Client: The target is a DUF2505 domain-containing protein from Gammaproteobacteria, and the binder is an 81-residue minibinder.
Target sequence: MKLELKHPYEAGLEHVLGAFFDESRIIEKNRKLGSRNVRVVELKRDDLSAKLVIEREMMTSAEVPGILASFHREWNQVRQEEHWFRKDDSEWHCEFRVRIENVPAKIQGIMKLQGSSENCTNHVSLNVRCDVPLLGKKVASFLAEDSRVKIEQEYEVLRQLL
Starting binder sequence: GRLDEAKEIVEETIDIMARFIEKSTDPEEINFYSAVIKELKELVKDVDDDDDDETRETLYEFAEDLEEDGDEEAVERYLNR

Co-folded model of the target and the binder:
Amino acid sequence: MKLELKHPYEAGLEHVLGAFFDESRIIEKNRKLGSRNVRVVELKRDDLSAKLVIEREMMTSAEVPGILASFHREWNQVRQEEHWFRKDDSEWHCEFRVRIENVPAKIQGIMKLQGSSENCTNHVSLNVRCDVPLLGKKVASFLAEDSRVKIEQEYEVLRQLL
Amino acid sequence: GRLDEAKEIVEETIDIMARFIEKSTDPEEINFYSAVIKELKELVKDVDDDDDDETRETLYEFAEDLEEDGDEEAVERYLNR
């Protein structure tokens, strides 16, 4: 299940990158989204690359299908790993993965942040796979919609924190 | 009728998922199918005990979800691993 999202910012590329890699803003953003026990497990940055690993507990944002009700948990442990690479002065790319504890699904994506000193746009592509032989499509569809809601909310929160 | 057909789909799926659990070495898959089996068994019992319109509609929804997601080739590949 694939998603594509476009997030324009009225702030320059380096300003937005700074916010993406600022520990206090990462924690504030996640708390405003309703996450708890937010931890920045790893944050490394140099001129050409960055690595970010964050863990938190999240509630679902999309409606849970009834057939998955007994599997659904109120709070889910979520780990996100991001690997950022500078392509040139106007563009950075990220490859990211999300793991939800006790959920048999793989969430992976790419971000392409492109712009100038005055504005930039983040292009987000996400793929959700659940390879269990039965109900895998249902799980993947639910997680993709849940991710879409969360990523759009994250964009709105971050845009206002810039 | 429609009720009997939906119950058959759900009951057959419970059996298939039990076989997935027997073959799986992945705790996440085992936990997933155990939870779904529990939900399906409770629904079948609710239909047998208290056959009202709401319970029937839930059964029809689950049967449709299982049919839409069903992939006989994927099930066969998994069981023959």
Every structure and every binding outcome discussed here is computed, not measured in a laboratory.

Client: Would ordering phenylalanine 32 to valine together with alanine 35 to glutamine give me a better predicted binder than I have now? Both sit in the binder's second helix. Phe32 nestles among the target's Leu68, Phe71, Pro104, Val132, Leu135 and Val139, and Ala35 touches its Ser70 and Phe71.

Consultant: No, a far worse binder is predicted, so the starting design remains the best design so far. The model finds no placement it trusts, which leaves no new contacts to read. Valine is probably too small to fill the space the ring occupied, though the bulkier, polar glutamine may share the blame.

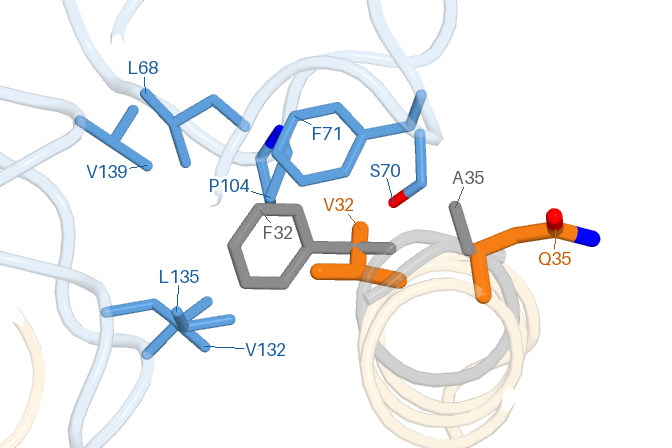
Phenylalanine 32 to valine and alanine 35 to glutamine, with old side chains in gray, new ones in orange, and the target's Leu68, Phe71 and Leu135 among the residues in blue. Only one of the repeated predictions is pictured each time, with dashes for its possible hydrogen bonds; the text goes by what most predictions agree on, which may be fewer bonds.

Client: Suppose phenylalanine 62 to leucine and aspartate 69 to serine were introduced into the binder's third helix. What would happen to its binding? Phe62 lies against the target's Gly66 and Ile67. Asp69 hydrogen-bonds to the backbone of Leu135, Gly136, Lys137 and Lys138.

Consultant: It would probably weaken, by the prediction, and the best design so far is unchanged. Leu62 keeps Ile67 but loses Gly66, while Ser69 only grazes Leu134 and Lys138. The missing aromatic ring at 62 is one possible reason, but the pair can't be separated.

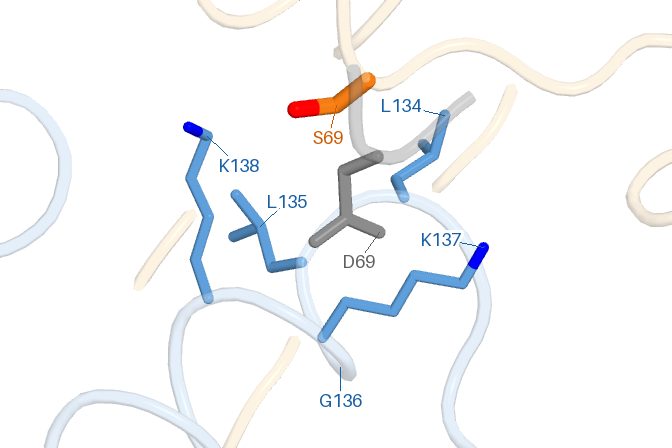
Aspartate 69 to serine, shown with the target's Leu134, Leu135, Gly136, Lys137 and Lys138.

Client: Before I put threonine 13 to tryptophan and phenylalanine 20 to tyrosine on the order sheet, tell me: do they hurt predicted binding to the target? Both are in the first helix. Thr13 makes slight contact with the target's Leu134, and Phe20 rests on Pro133 and Leu134.

Consultant: Yes, predicted binding suffers badly, and the best design so far stands. No reliable placement emerges, so the contacts can't say why. Tryptophan is far larger than threonine and may not fit, while tyrosine adds a polar hydroxyl beside greasy residues. Either could be responsible.

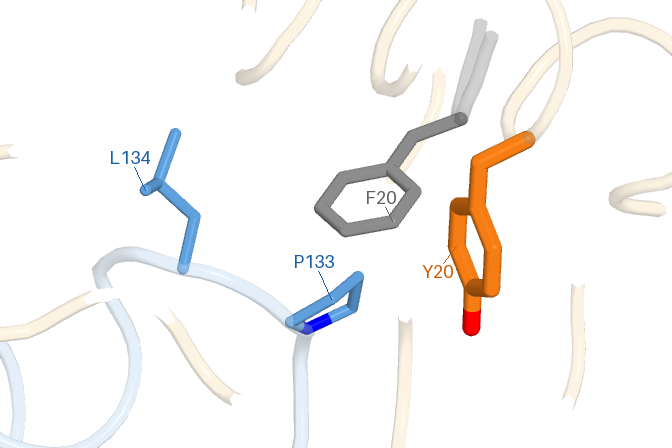
Phenylalanine 20 to tyrosine, shown with the target's Pro133 and Leu134.

Client: Would ordering phenylalanine 32 to leucine with aspartate 69 to glycine give me a better predicted binder than I have now? Phe32 still sits in that greasy cluster from Leu68 to Val139, and Asp69 still holds its hydrogen bonds to the target's backbone.

Consultant: Yes, a better binder is predicted, and this version becomes the best design so far. Leu32 keeps Phe71, Pro104, Leu135 and Val139 but gives up Leu68 and Val132. Gly69 merely brushes Leu134, so the aspartate's hydrogen bonds look dispensable in this combination. Nearby, Tyr33 now bonds to the backbone of Pro133 instead of Leu134. Leucine probably suits position 32 because it is greasy yet more compact than phenylalanine, though the glycine may contribute.

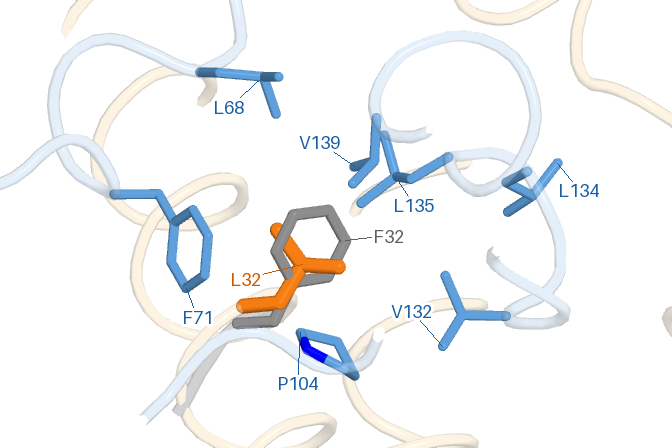
Phenylalanine 32 to leucine, shown with the target's Phe71, Pro104, Leu135 and Val139 among its neighbors.

Client: Suppose isoleucine 16 to methionine and glutamate 68 to leucine were introduced into the binder. What would happen to its binding? Ile16, in the first helix, touches the target's Leu134. Glu68, in the third, has only a light contact with Lys137.

Consultant: It would likely weaken, according to the prediction, so both replacements are dropped. Met16 still meets Leu134, Leu68 still grazes Lys137, and the binder's Leu32 even gains Val132. These contacts don't explain the loss. Removing a negative charge near a lysine may matter, but that is only an inference.

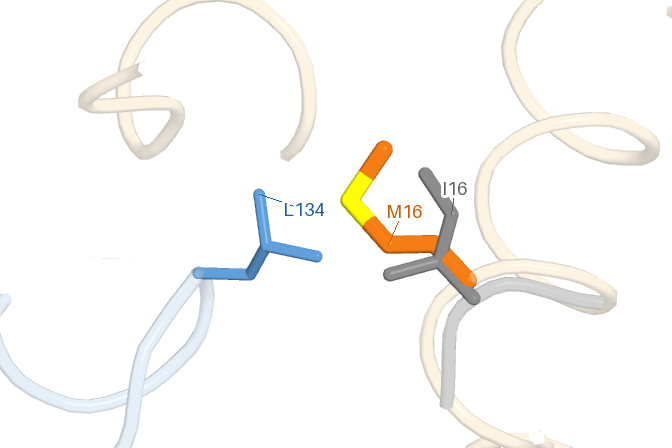
Isoleucine 16 to methionine, shown with the target's Leu134.

Client: Before I put glutamate 28 to aspartate and glutamate 39 to glycine on the order sheet, tell me: do they hurt predicted binding to the target? Both belong to the second helix. Glu28 hydrogen-bonds to the backbone of the target's Asn102 and touches Asn102, Val103 and Pro104. Glu39 hydrogen-bonds to Ser70.

Consultant: No, they actually help in the prediction, and this becomes the best design so far. Asp28 keeps all of Glu28's contacts and adds a salt bridge with the target's Arg99. Asn31 gains a hydrogen bond to the backbone of Asn102. Gly39 leaves only a faint touch on Ser70, and a few contacts with Ile67 and Ser70 disappear. The new pairing of opposite charges is a likely reason, though the glycine's share is unknown.

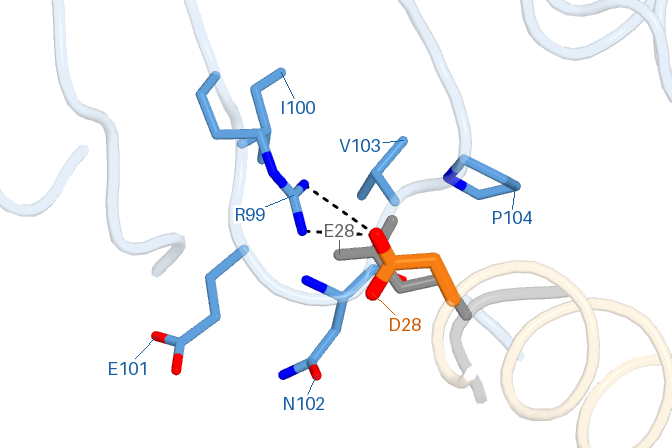
Glutamate 28 to aspartate, shown with the target's Arg99, Asn102, Val103 and Pro104 among its neighbors.

Client: Would ordering asparagine 31 to alanine with tyrosine 78 to phenylalanine give me a better predicted binder than I have now? Asn31, in the second helix, hydrogen-bonds to the backbone of the target's Asn102. Tyr78, in the fourth, rests on Pro133.

Consultant: No, an equivalent binder is predicted, so the best design so far is kept. Ala31 loses the hydrogen bond but still touches Asn102, and Phe78 reaches Val132 as well as Pro133. The asparagine's hydrogen bond probably adds little, unless the extra contact at 78 makes up for it.

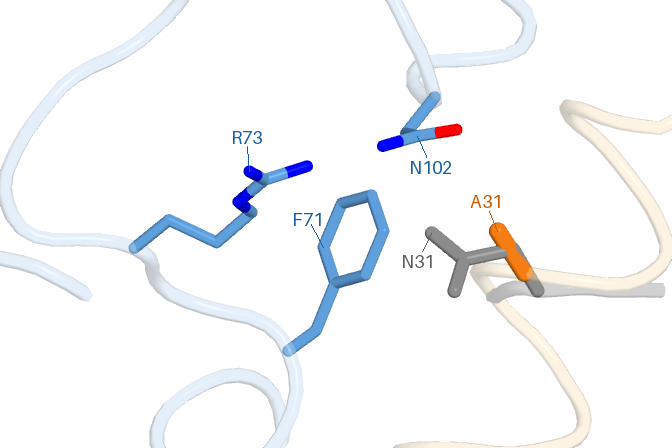
Asparagine 31 to alanine, shown with the target's Phe71, Arg73 and Asn102.

Client: Suppose asparagine 31 to lysine and phenylalanine 62 to methionine were introduced into the binder. What would happen to its binding? Asn31 has its hydrogen bond to Asn102's backbone, and Phe62 covers the target's Gly66 and Ile67.

Consultant: It would probably weaken, on the model's evidence, and neither replacement is carried forward. Lys31 still hydrogen-bonds to Asn102, and Met62 still touches both Gly66 and Ile67, so the contacts alone don't account for the drop. Lysine's positive charge close to the target's Arg73 is a plausible cost, but losing the ring at 62 could be one too.

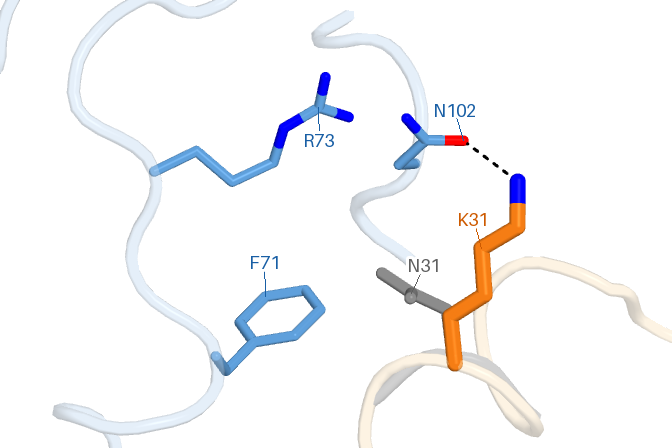
Asparagine 31 to lysine, shown with the target's Phe71, Arg73 and Asn102.

Client: Before I put aspartate 28 to asparagine and tyrosine 33 to alanine on the order sheet, tell me: do they hurt predicted binding to the target? Asp28 has the salt bridge with Arg99. Tyr33, also in the second helix, touches the target's Val132 and Leu135 and hydrogen-bonds to the backbone of Pro133.

Consultant: Yes, predicted binding suffers, and the best design so far holds its place. Asn28 hydrogen-bonds to the backbone of Ile100, Asn102 and Val103 but has no salt bridge, and Ala33 makes no steady contact. The whole binder shifts on the target, with the first helix picking up some contacts and losing others. Alanine is probably too small to replace the tyrosine, though the lost charge at 28 may matter as well.

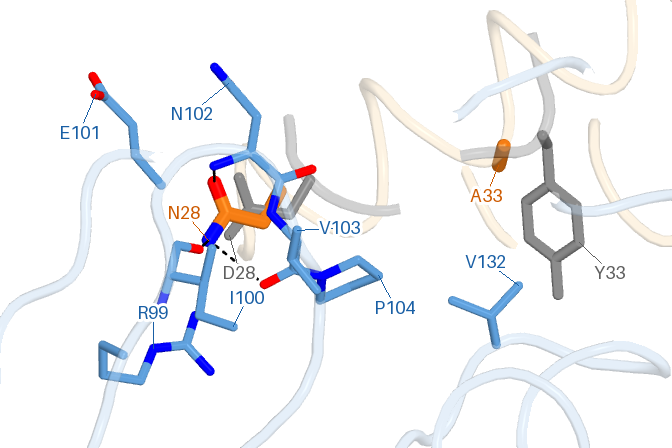
Aspartate 28 to asparagine and tyrosine 33 to alanine, shown with the target's Arg99, Asn102 and Val132 among their neighbors.

Client: Would ordering glutamate 29 to isoleucine with valine 75 to phenylalanine give me a better predicted binder than I have now? Glu29, in the second helix, lies along the target's Val132. Val75, in the fourth, just reaches Pro133.

Consultant: No, a far worse binder is predicted, and the best design so far stays put. Ile29 still meets Val132 and Phe75 still only skims Pro133. Asn31 loses its hydrogen bond to Asn102, but the alanine at 31 also lacked it at no predicted cost. The contacts therefore leave this large drop unexplained.

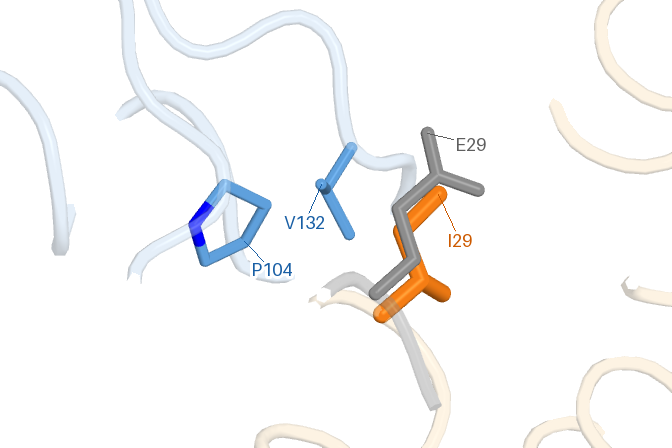
Glutamate 29 to isoleucine, shown with the target's Pro104 and Val132.

Client: Suppose aspartate 65 to glutamine and alanine 74 to aspartate were introduced into the binder. What would happen to its binding? Asp65, in the third helix, forms a salt bridge with the target's Lys138. Ala74, in the fourth, lightly touches Pro133.

Consultant: Probably little change at all, by the prediction, so the best design so far is retained. Gln65 gives up the salt bridge but stays against Lys138, and Asp74 touches Pro133 as lightly as before. A polar, uncharged side chain seems to be enough beside this lysine, at least in this pairing.

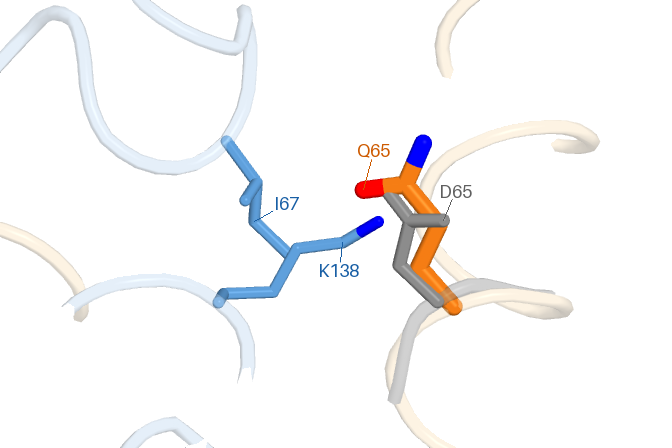
Aspartate 65 to glutamine, shown with the target's Ile67 and Lys138.

Client: Before I put valine 36 to leucine and aspartate 65 to asparagine on the order sheet, tell me: do they hurt predicted binding to the target? Val36, in the second helix, touches the target's Leu135, and Asp65 pairs with Lys138.

Consultant: Yes, predicted binding suffers, and both are set aside. Leu36 still meets Leu135 and Asn65 still meets Lys138, without the salt bridge. Meanwhile Leu32 loses Leu135 and Val139, and Met17 loses Leu135. The larger leucine may crowd its neighbors, but the asparagine's part isn't isolated.

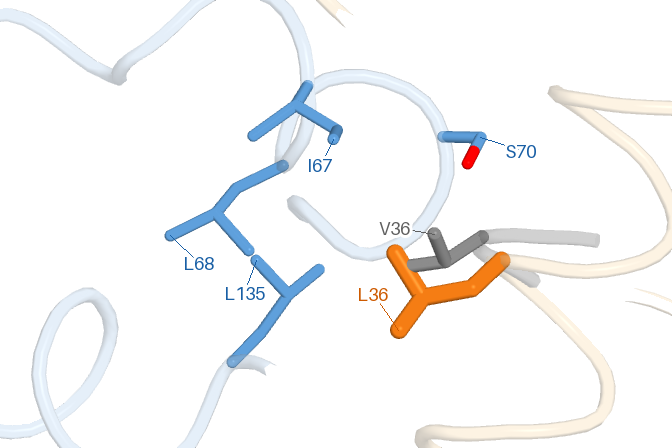
Valine 36 to leucine, shown with the target's Ile67, Leu68, Ser70 and Leu135.

Client: Would ordering phenylalanine 20 to tyrosine with glycine 69 to asparagine give me a better predicted binder than I have now? Phe20 rests on the target's Pro133 and Leu134, and Gly69 barely meets Leu134.

Consultant: No, a worse binder is predicted, so the best design so far is unchanged. Tyr20 keeps both of its contacts, and Asn69 lightly touches Leu134, Lys137 and Lys138. Asp65 loses its contact with Lys138. The tyrosine's extra hydroxyl may be unwelcome beside greasy residues, though the asparagine could equally be at fault.

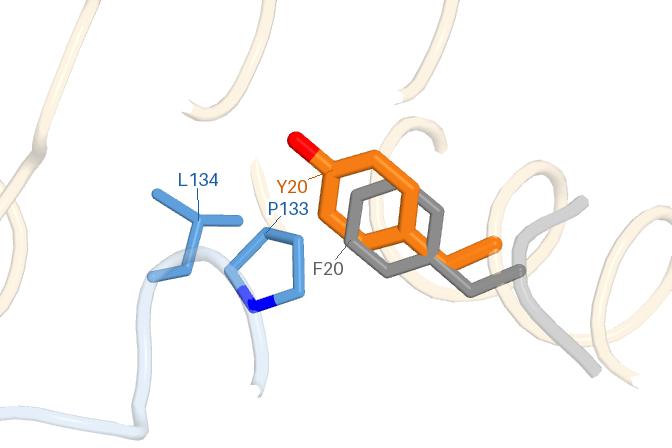
Phenylalanine 20 to tyrosine, shown with the target's Pro133 and Leu134.

Client: Suppose aspartate 28 to isoleucine and phenylalanine 62 to asparagine were introduced into the binder. What would happen to its binding? Asp28 has its salt bridge with Arg99 and its hydrogen bond to Asn102's backbone, while Phe62 covers the target's Gly66 and Ile67.

Consultant: It would likely weaken, as the model sees it, and neither is adopted. Ile28 still touches Asn102, Val103 and Pro104 but has neither polar link, and Asn62 keeps only Ile67. Both swaps look mismatched: a greasy side chain facing an arginine, and a polar one where a ring met isoleucine.

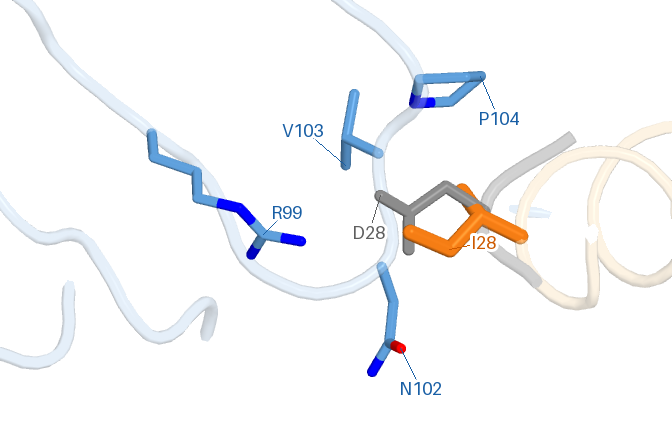
Aspartate 28 to isoleucine, shown with the target's Arg99, Asn102, Val103 and Pro104.

Client: Before I put glutamate 29 to lysine and alanine 35 to glycine on the order sheet, tell me: do they hurt predicted binding to the target? Glu29 lies along the target's Val132, and Ala35 touches Phe71.

Consultant: Yes, predicted binding suffers, and the best design so far remains. Lys29 touches Pro104 as well as Val132, while Gly35 has only slight contact with Ser70 and Phe71. Glycine has no side chain to offer Phe71, which may be part of the reason. The reversed charge at 29 can't be ruled out.

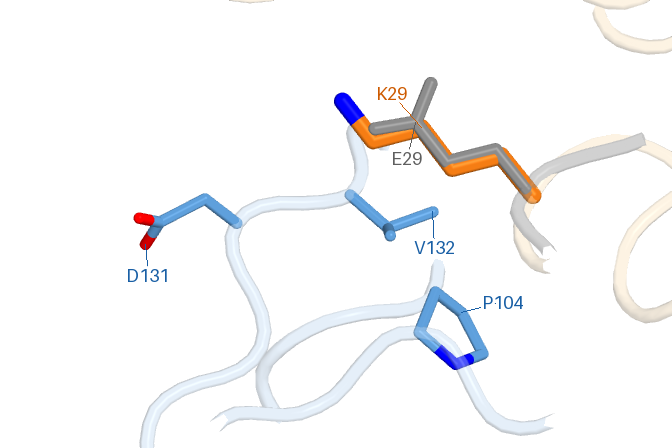
Glutamate 29 to lysine, shown with the target's Pro104, Asp131 and Val132.

Client: Would ordering methionine 17 to phenylalanine with aspartate 28 back to glutamate give me a better predicted binder than I have now? Met17, in the first helix, touches the target's Leu135, and Asp28 has its salt bridge with Arg99.

Consultant: No, a far worse binder is predicted, and the best design so far is kept. The model can't settle on a dependable placement, so no contacts are available. Glutamate carries the same charge as aspartate and served in the starting design, so the rigid ring at 17 may be the larger problem. That remains a guess.

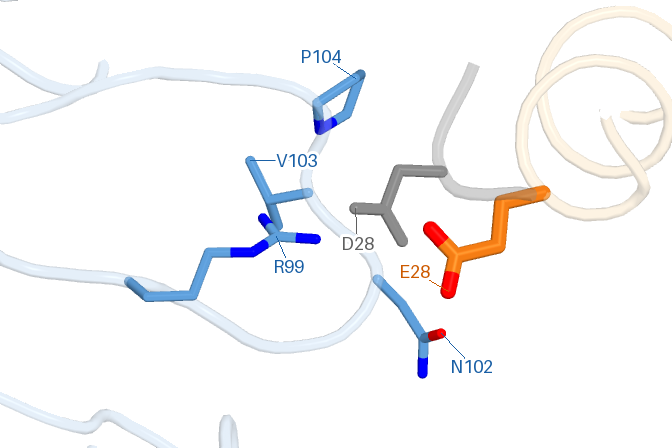
Aspartate 28 to glutamate, shown with the target's Arg99, Asn102, Val103 and Pro104.

Client: Suppose leucine 66 to tryptophan and alanine 74 to methionine were introduced into the binder. What would happen to its binding? Leu66, in the third helix, touches the target's Ile67, and Ala74, in the fourth, brushes Pro133.

Consultant: It would probably weaken a great deal, by the prediction, so the best design so far stands. Trp66 reaches Leu134 as well as Ile67, Met74 rests more firmly on Pro133, and Val75 gains Leu134. More contact does not mean a better prediction here. Perhaps the added bulk fits poorly, but the contacts don't show it.

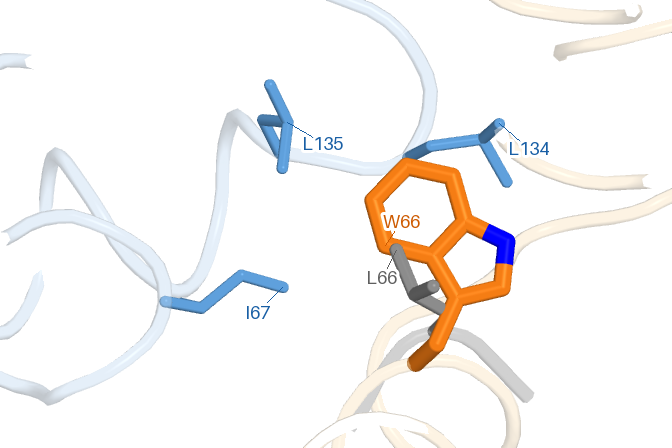
Leucine 66 to tryptophan, shown with the target's Ile67, Leu134 and Leu135.

Client: Before I put tyrosine 33 to arginine and aspartate 65 to histidine on the order sheet, tell me: do they hurt predicted binding to the target? Tyr33 touches the target's Val132 and Leu135 and bonds to Pro133's backbone, and Asp65 pairs with Lys138.

Consultant: Yes, predicted binding suffers severely, and neither replacement is taken up. No trustworthy placement results. Arginine puts a charge where an aromatic ring met greasy residues, which is a likely reason, though histidine's effect is untested alone.

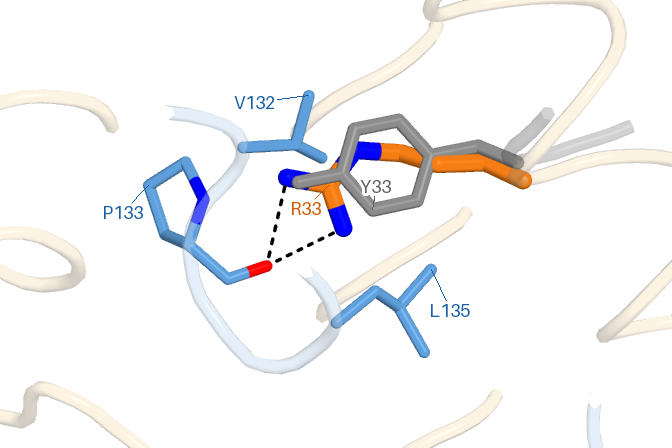
Tyrosine 33 to arginine, shown with the target's Val132, Pro133 and Leu135.

Client: Which design is the overall best, then?

Consultant: The one carrying leucine 32, glycine 69, aspartate 28 and glycine 39, which is predicted to bind far better than the start.
Final binder sequence: GRLDEAKEIVEETIDIMARFIEKSTDPDEINLYSAVIKGLKELVKDVDDDDDDETRETLYEFAEDLEEGGDEEAVERYLNR

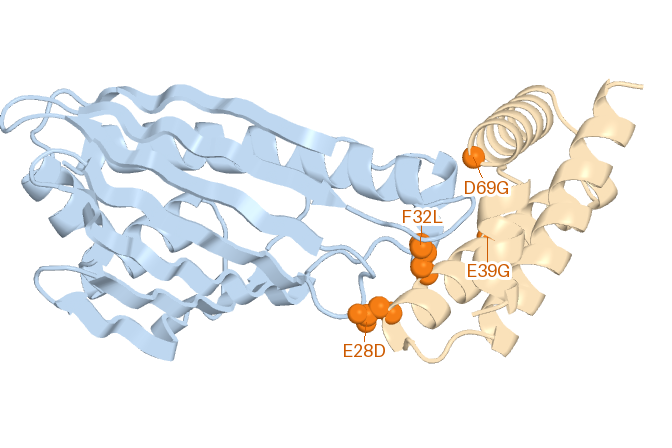
The whole final complex, with the target in pale blue, the binder in pale orange, and the side chains that differ from the start as orange spheres.

Client: What does this target want from a binder?

Consultant: The predictions favor a second helix that carries most of the interface. At 32 they favor leucine, greasy but compact, facing Phe71, Pro104, Leu135 and Val139. At 28 they favor aspartate, which can pair with Arg99. Tyrosine looks best kept at 33, since both alanine and arginine accompany predicted losses there. Small alanine at 35 and valine at 36 also look best kept, as does glutamate at 29, though the contacts don't explain why.

Around that helix, phenylalanine is favored at 20, against Pro133 and Leu134, and at 62, against Gly66 and Ile67. Methionine 17 and leucine 66 also look worth keeping. Some positions look more forgiving: alanine is tolerated at 31 and glutamine at 65, while glycine at 69 belongs to the best design even though it gives up several hydrogen bonds.

What the predictions advise against is bulk added to close-fitting spots, polar or charged groups set among the greasy residues, and the assumption that more contacts mean a stronger predicted binder. Since replacements always came in pairs, each of these lessons about a single position remains an inference.